# Designing a minibinder against a Chromatiaceae STAS domain protein

The starting design is a helical minibinder of 74 residues, modelled against a STAS domain-containing protein from Chromatiaceae. All structures and binding effects described here are computed, and none is measured.

Target sequence: MTMQHTQLLQESNSIRAILREDLTASTVPSLQSQLKDALKQDVRDITFDFQQARSIDSTGIGLLLAAKNSLAAQQGHLRLINVPNGMFSLFKSMRLIDSLNVEAQGNTPDVQGNDTESELEQAFEQAQAA

Starting design: SNRFEKLIKLIKKHLGIDDEEVAKDFVKELRKDPEAVRTFLRAAKGERPDTKGLSPPSQMIVEALIASKEFPLN

Folding the sequences together gives this model.
Amino acid sequence: MTMQHTQLLQESNSIRAILREDLTASTVPSLQSQLKDALKQDVRDITFDFQQARSIDSTGIGLLLAAKNSLAAQQGHLRLINVPNGMFSLFKSMRLIDSLNVEAQGNTPDVQGNDTESELEQAFEQAQAA
Amino acid sequence: SNRFEKLIKLIKKHLGIDDEEVAKDFVKELRKDPEAVRTFLRAAKGERPDTKGLSPPSQMIVEALIASKEFPLN
Repeated sequence: MTMQHTQLLQESNSIRAILREDLTASTVPSLQSQLKDALKQDVRDITFDFQQARSIDSTGIGLLLAAKNSLAAQQGHLRLINVPNGMFSLFKSMRLIDSLNVEAQGNTPDVQGNDTESELEQAFEQAQAA
Repeated sequence: SNRFEKLIKLIKKHLGIDDEEVAKDFVKELRKDPEAVRTFLRAAKGERPDTKGLSPPSQMIVEALIASKEFPLN
């Protein structure tokens, strides 16, 4: 086996975090450690690239929100790019598109979301309709 | 209610949700179940409560809060 790694590409005060797999409870601790070290270097902007990401759970969302809060304290910005349709729909149903500056993948085929993402999207949509 | 406003502040503070109407929506979801509110408040204090009995949206909200406190970036 190989270790799955998010690749951090830093230029000046910006980081592009290229996600290679899930952003979930199993991968968040390692990513948190990498980001914490990088943020000690006066980083102001982080872009999470989801092109190769497969799924996200509540732990992943928590890390993204923690990153947003940390960057906001330094007047920096968080952005999510290449977000697959399933994850984009989840963020939209939680009304986090603007807060996390979420940009969907272009003409990428619909990614089958995992059961958790689909269930949460439906639950939030029903709550908003009520 | 005083607890409603307190919950809104905690959502905005810990989940980074700047839009007050969005924060109100999260709080309205939690308030559907008094157990969800209690679980959220315990998580906000730094505990790691069990979320399995909560509705999926409330479970996501509480678990995201727990993760944001467990994996700080400062």

The binder's fourth helix lies along the target helix that carries Ser58, Thr59 and Gly62. Its tail follows, setting Phe71 and Leu73 against a largely nonpolar target surface that includes Val28, Leu35 and Leu39. On the other side, the binder's first two helices and their connecting loop meet target Leu65, Lys68 and the stretch from Met94 to Leu96.

Each step makes one substitution in the template, meaning the best binder so far, and is compared with it.

## 1. His14 to Arg

His14, in the binder's first helix, only grazes target Asn69. With Arg there, the design ranks about the same. Arg makes the same glancing contact, so its length and charge apparently find no use. The template keeps His14.

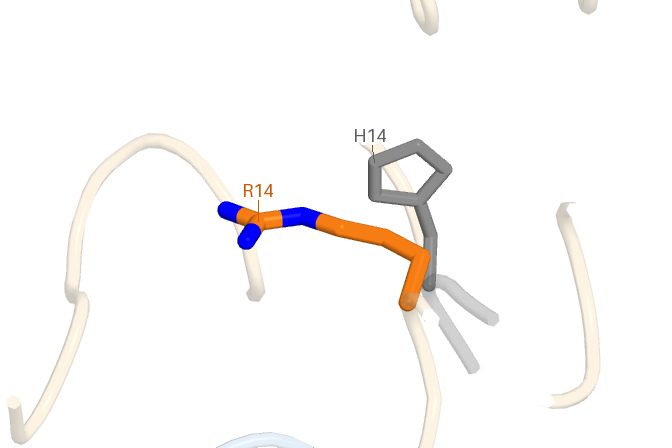
His14 to Arg, with the old side chain in gray and the new one in orange; target residues, blue in these close-ups, are too distant to appear here. The close-ups each come from a single predicted structure, whose polar contacts are dashed; a bond that most other predictions lack is treated as absent in the text.

## 2. Met60 to Tyr

Met60, in the fourth helix, nestles among target Ser58, Ile61, Met94 and Leu120. The modelled interaction gets weaker with Tyr. The ring reaches target Asp57 and Phe124 but loses Met94, and binder Asn74 no longer rests against target Ser70. A rigid ring probably fits this hollow less well than flexible methionine. Met60 stays.

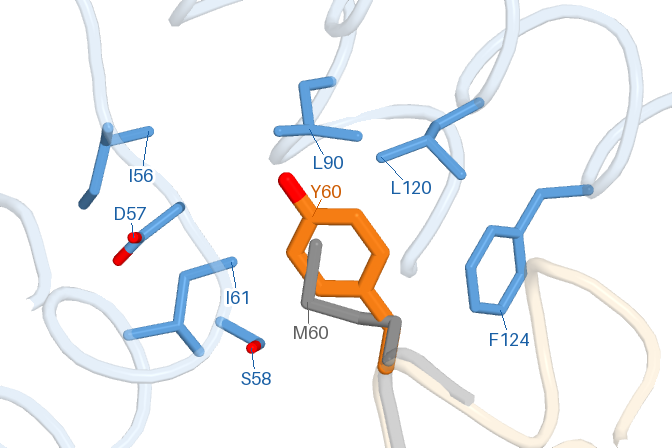
Met60 to Tyr, with target Asp57, Ser58, Ile61, Leu120 and Phe124.

## 3. Ala64 to Arg

Ala64, a turn further along, lightly touches target Ser58, Ile61 and Gly62. The Arg variant ranks far worse. It yields no reliable pose, so its contacts cannot be read. A plausible explanation is that the helices pass too closely here to admit a long, charged side chain. Ala64 is retained.

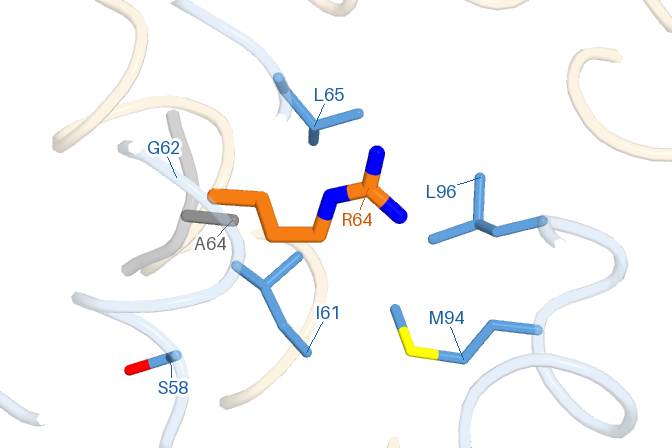
Ala64 to Arg, with the variant laid onto the earlier pose beside target Ser58, Ile61, Gly62 and Leu65.

## 4. Asp25 to Tyr

Asp25, in the second helix, forms a salt bridge with target Arg95. The predicted effect of Tyr is neutral. It lies against the same arginine, while small contacts come and go elsewhere. Either the salt bridge contributes little or the ring's packing makes up for it. The template is unchanged.

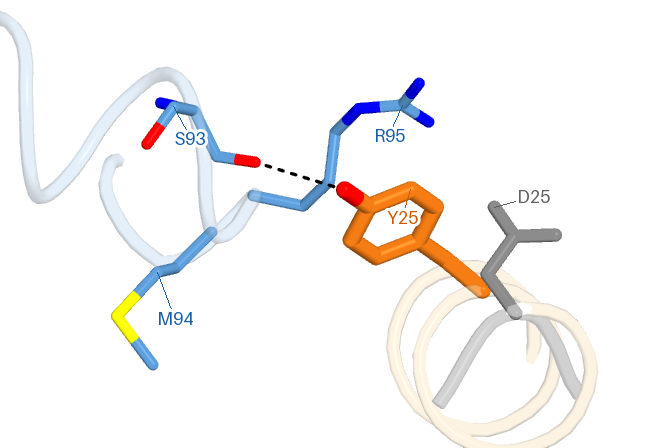
Asp25 to Tyr, with target Ser93, Met94 and Arg95.

## 5. Met60 to Ala

This step shortens Met60, which touches target Ser58, Ile61, Met94 and Leu120. The variant underperforms in silico. Ala gives up all those partners and meets only target Phe124. Together with step 2, this suggests that the position needs both reach and a suitable shape, with contact to target Met94 lost in both variants. Met60 remains.

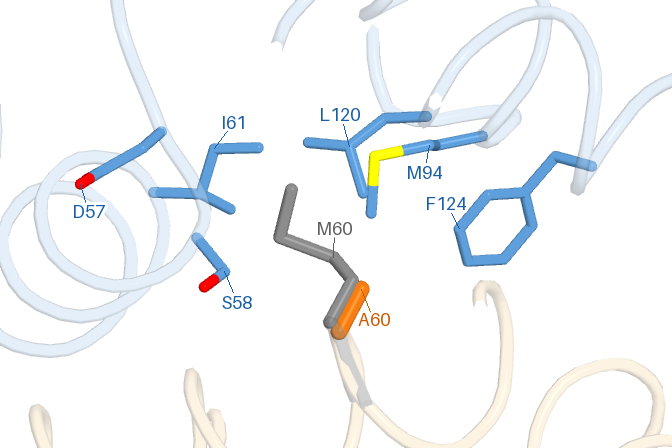
Met60 to Ala, with target Ser58, Ile61, Met94, Leu120 and Phe124.

## 6. Phe26 to Tyr

Phe26, in the second helix, rests against target Met94 and Phe124. With Tyr, the modelled interface improves. The new residue hydrogen-bonds to the backbone of target Met94, and the likely benefit is that its hydroxyl satisfies a polar group that Phe cannot.

Elsewhere, binder Lys13 gains a backbone hydrogen bond to target Asn69, while binder Pro57, Met60 and Asn74 each lose some packing. Tyr26 joins the template.

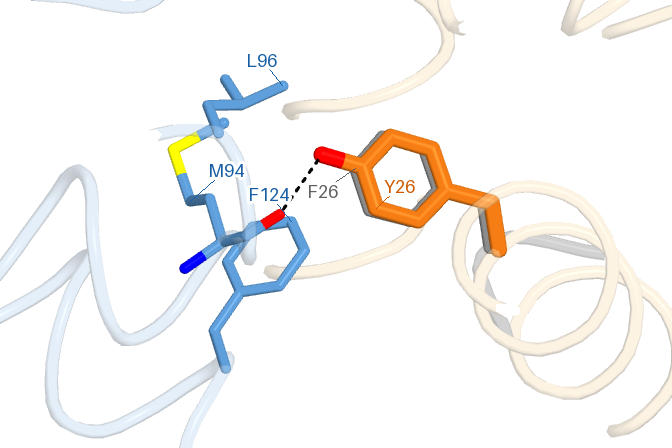
Phe26 to Tyr, with target Met94, Leu96 and Phe124.

## 7. Leu73 to Gln

Leu73, in the tail, sits among target Gln32, Leu35, Leu39 and Ala67. The Gln variant ranks roughly level with the template. However, the pose shifts, and Gln merely brushes target Asn69, Ser70 and Ala73. Binder Glu29 and Pro56 find new partners, while binder Ile17, Asp18 and Glu63 lose contacts.

The new arrangement may compensate for the lost leucine packing, so this is weak evidence that Leu is dispensable. The template keeps it.

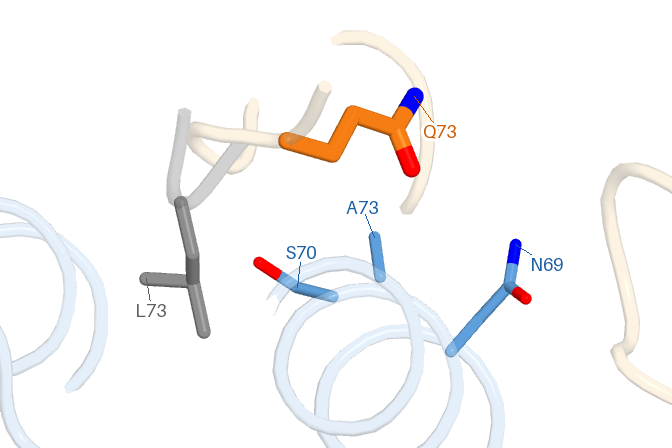
Leu73 to Gln, with the old binder laid onto the new pose near target Asn69, Ser70 and Ala73.

## 8. Phe71 to Glu

Phe71, at the start of the tail, covers target Val28, Pro29, Gln32 and Thr59. The modelled interaction becomes much weaker with Glu. It only skims target Gln32 and Ala66, and binder Ser68 loses its contact with target Gly62. A carboxylate is costly to strip of water and presumably makes a poor cover for this mostly nonpolar patch. Phe71 stays.

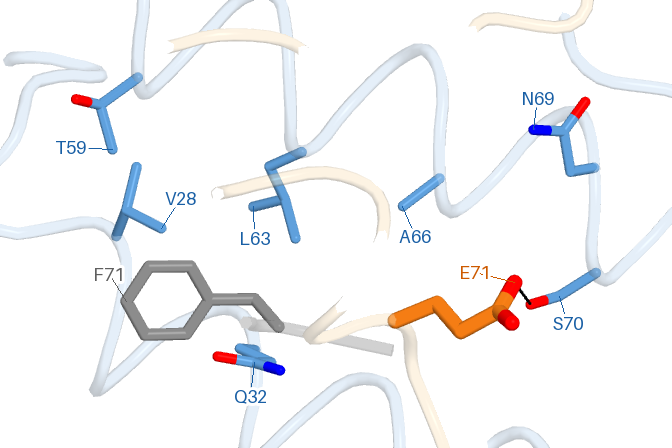
Phe71 to Glu, with target Val28, Gln32, Thr59 and Ala66.

## 9. Ala64 to Arg

Ala64, still in light contact with target Ser58, Ile61 and Gly62, is now replaced in the template carrying Tyr26. The predicted effect is strongly negative. Arg lies against target Ile61, but binder Leu15, Ile17 and Ser68 come away from target Leu65, Leu96 and Gly62, respectively. New contacts at binder Gly16 and Leu73 do not make up the loss.

As in step 3, Arg seems too large for the gap, and it may wedge the surfaces apart. It is not carried forward.

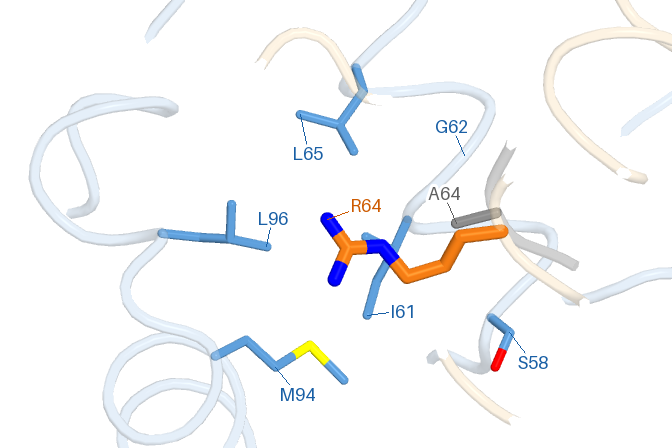
Ala64 to Arg, with target Ile61, Gly62, Leu65 and Leu96.

## 10. Pro57 to Lys

Pro57, early in the fourth helix, has no consistent target partner in the current template. The Lys variant outperforms it in silico. Lys lies against target Met94, probably using the hydrocarbon part of its side chain, since no salt bridge appears.

Binder Met60 also gains target Ile61 and Leu90, although the Lys13 hydrogen bond disappears and binder Ala67 and Ser68 loosen from target Gly62. Better coverage around target Met94 is a likely explanation, and removing proline may also let the helix adjust. Lys57 is adopted.

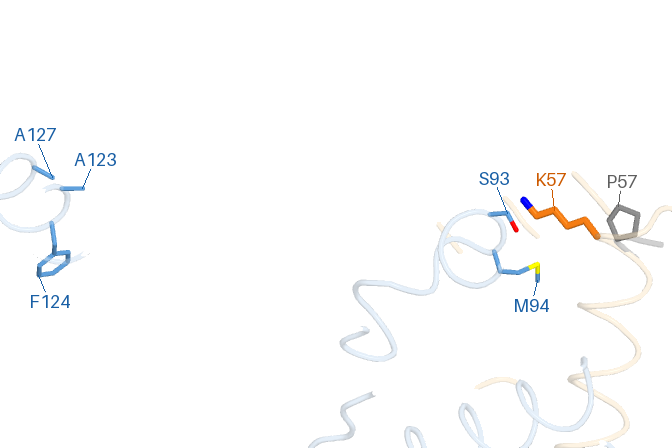
Pro57 to Lys, with target Ser93, Met94, Ala123 and Phe124.

## 11. Ser68 to Val

Ser68, late in the fourth helix, now makes only faint contact with target Gly62. The modelled interaction gets stronger with Val. Both Val68 and its neighbor Ala67 settle against that glycine, though binder Asp25 and Met60 lose packing with target Arg95 and Ile61, respectively.

Glycine has no side chain and leaves a shallow dip in a helix, which a compact nonpolar residue plausibly fills better than serine. Val68 enters the template.

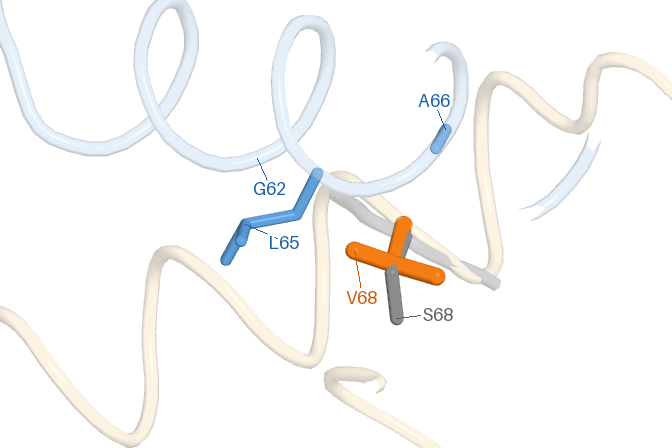
Ser68 to Val, with the old binder laid onto the new pose beside target Gly62, Leu65 and Ala66.

## 12. Phe71 to Trp

Phe71 still spans target Val28, Pro29, Gln32 and Thr59. Enlarging it to Trp leaves the ranking about where it was. Trp holds the same partners except Thr59, and binder Ala67 slips off target Gly62. The patch appears to accept a larger ring without rewarding it, and Phe is kept.

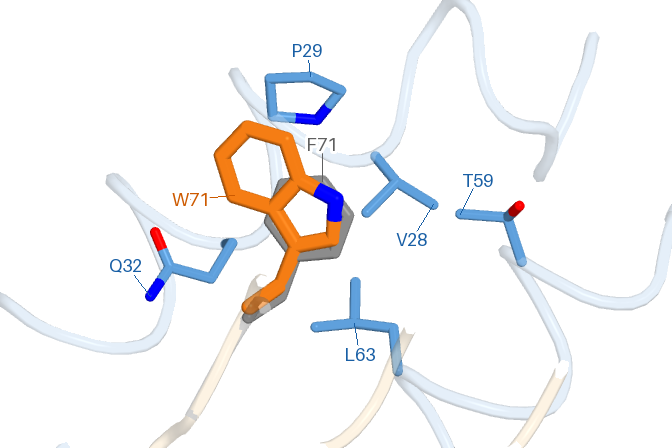
Phe71 to Trp, with target Val28, Pro29, Gln32 and Thr59.

## 13. Leu73 to Gln

In the present template, Leu73 is enclosed by target Gln32, Leu35, Lys36, Leu39, Leu63, Ala66 and Ala67, with a backbone hydrogen bond to target Ser70. With Gln, the modelled interface deteriorates sharply. Gln only grazes target Asn69 and Ser70. Binder Phe71 also loses target Thr59, and binder Pro72 loses its backbone hydrogen bond to target Gln32.

The polar amide leaves the nonpolar pocket both here and in step 7, but this time no shifted pose appears to compensate. A substitution that looks neutral in one background can thus be costly in another. Leu73 stays.

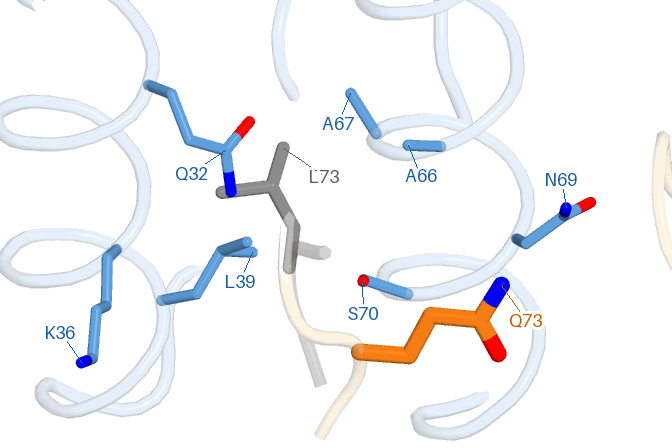
Leu73 to Gln, with target Gln32, Lys36, Leu39, Ala67, Asn69 and Ser70.

## 14. Glu70 to Asp

Glu70, at the end of the fourth helix, makes no lasting contact with the target. The shorter Asp has no clear predicted effect. It just brushes target Gln32, so the position probably lies too far toward the edge for this small change to matter. The template retains Glu70.

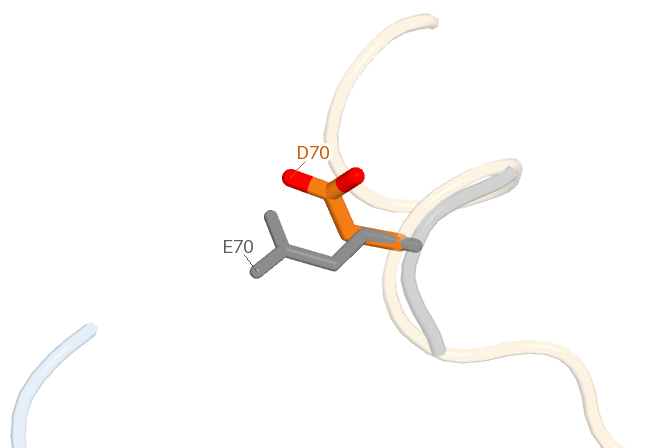
Glu70 to Asp, with no target residue near enough to be drawn.

## 15. Glu21 to Lys

Glu21, in the second helix, sits at the fringe of target Arg95. Reversing its charge leaves the modelled interaction essentially unchanged. Lys is just as loosely placed, which suggests that charge matters little here. Binder Lys57 gains a hydrogen bond to the backbone of target Ser93, while binder Ala67 loses target Gly62. Glu21 is kept.

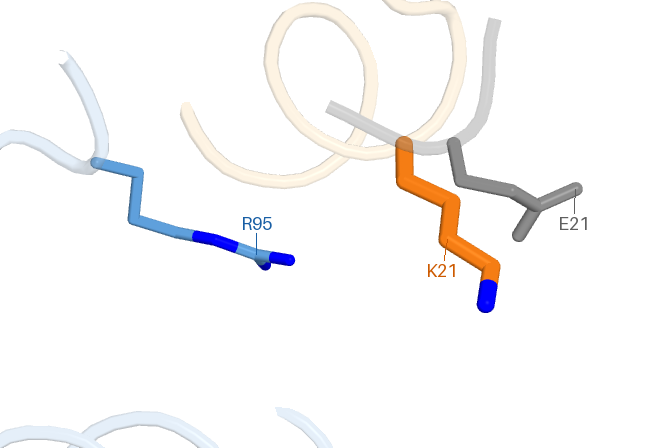
Glu21 to Lys, with target Arg95.

## 16. Phe71 to Tyr

This substitution adds a hydroxyl to Phe71, the ring over target Val28, Pro29, Gln32 and Thr59. The variant performs on a par with the template in silico. Tyr keeps every partner, but unlike Tyr26 it forms no new hydrogen bond, which may explain the lack of gain. Phe71 remains.

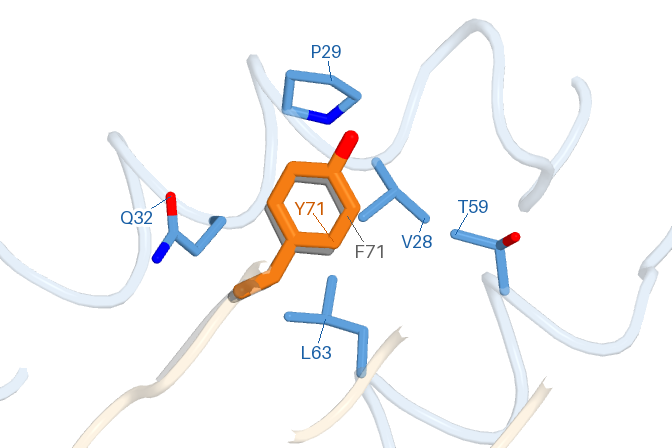
Phe71 to Tyr, with target Val28, Pro29, Gln32 and Thr59.

## The resulting design

The best design is the template from step 11, which carries Phe26 to Tyr, Pro57 to Lys and Ser68 to Val. It ranks far better than the starting design, and its interface is predicted with confidence.

Final design: SNRFEKLIKLIKKHLGIDDEEVAKDYVKELRKDPEAVRTFLRAAKGERPDTKGLSPKSQMIVEALIAVKEFPLN

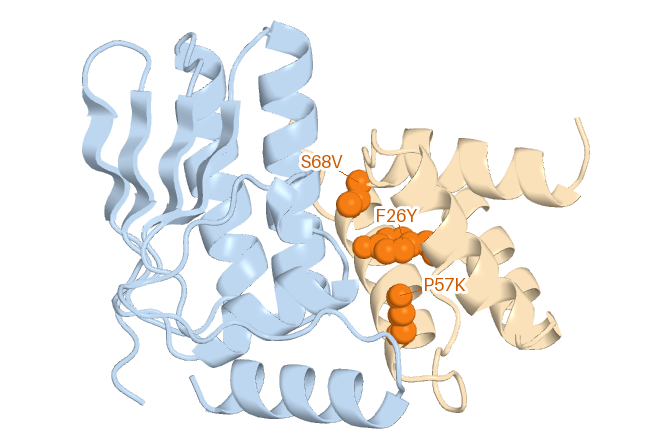
The whole final complex, with the target in pale blue, the binder in pale orange and the side chains that differ from the start as orange spheres.

## What this target wants from a binder

The predictions favor nonpolar anchors in the binder's tail. Position 71 wants an aromatic ring over target Val28 and Pro29, with Phe, Tyr and Trp ranking alike. Position 73 suits Leu, which fills the pocket lined by target Leu35, Leu39 and Leu63.

Around target Met94, the favored binder residues are a flexible Met60, a long Lys57 and a Tyr26 that can hydrogen-bond to the backbone. Facing target Gly62, the models prefer close packing by a small Ala64 and a compact, nonpolar Val68.

The substitutions tried at binder positions 14, 21, 25 and 70 make little predicted difference. Binder Leu15, Ile17, Asp18 and Glu63 also contact the target, but their importance is untested.

The predictions argue against Arg at binder position 64, Tyr or Ala at 60, Glu at 71 and, while this pose holds, Gln at 73.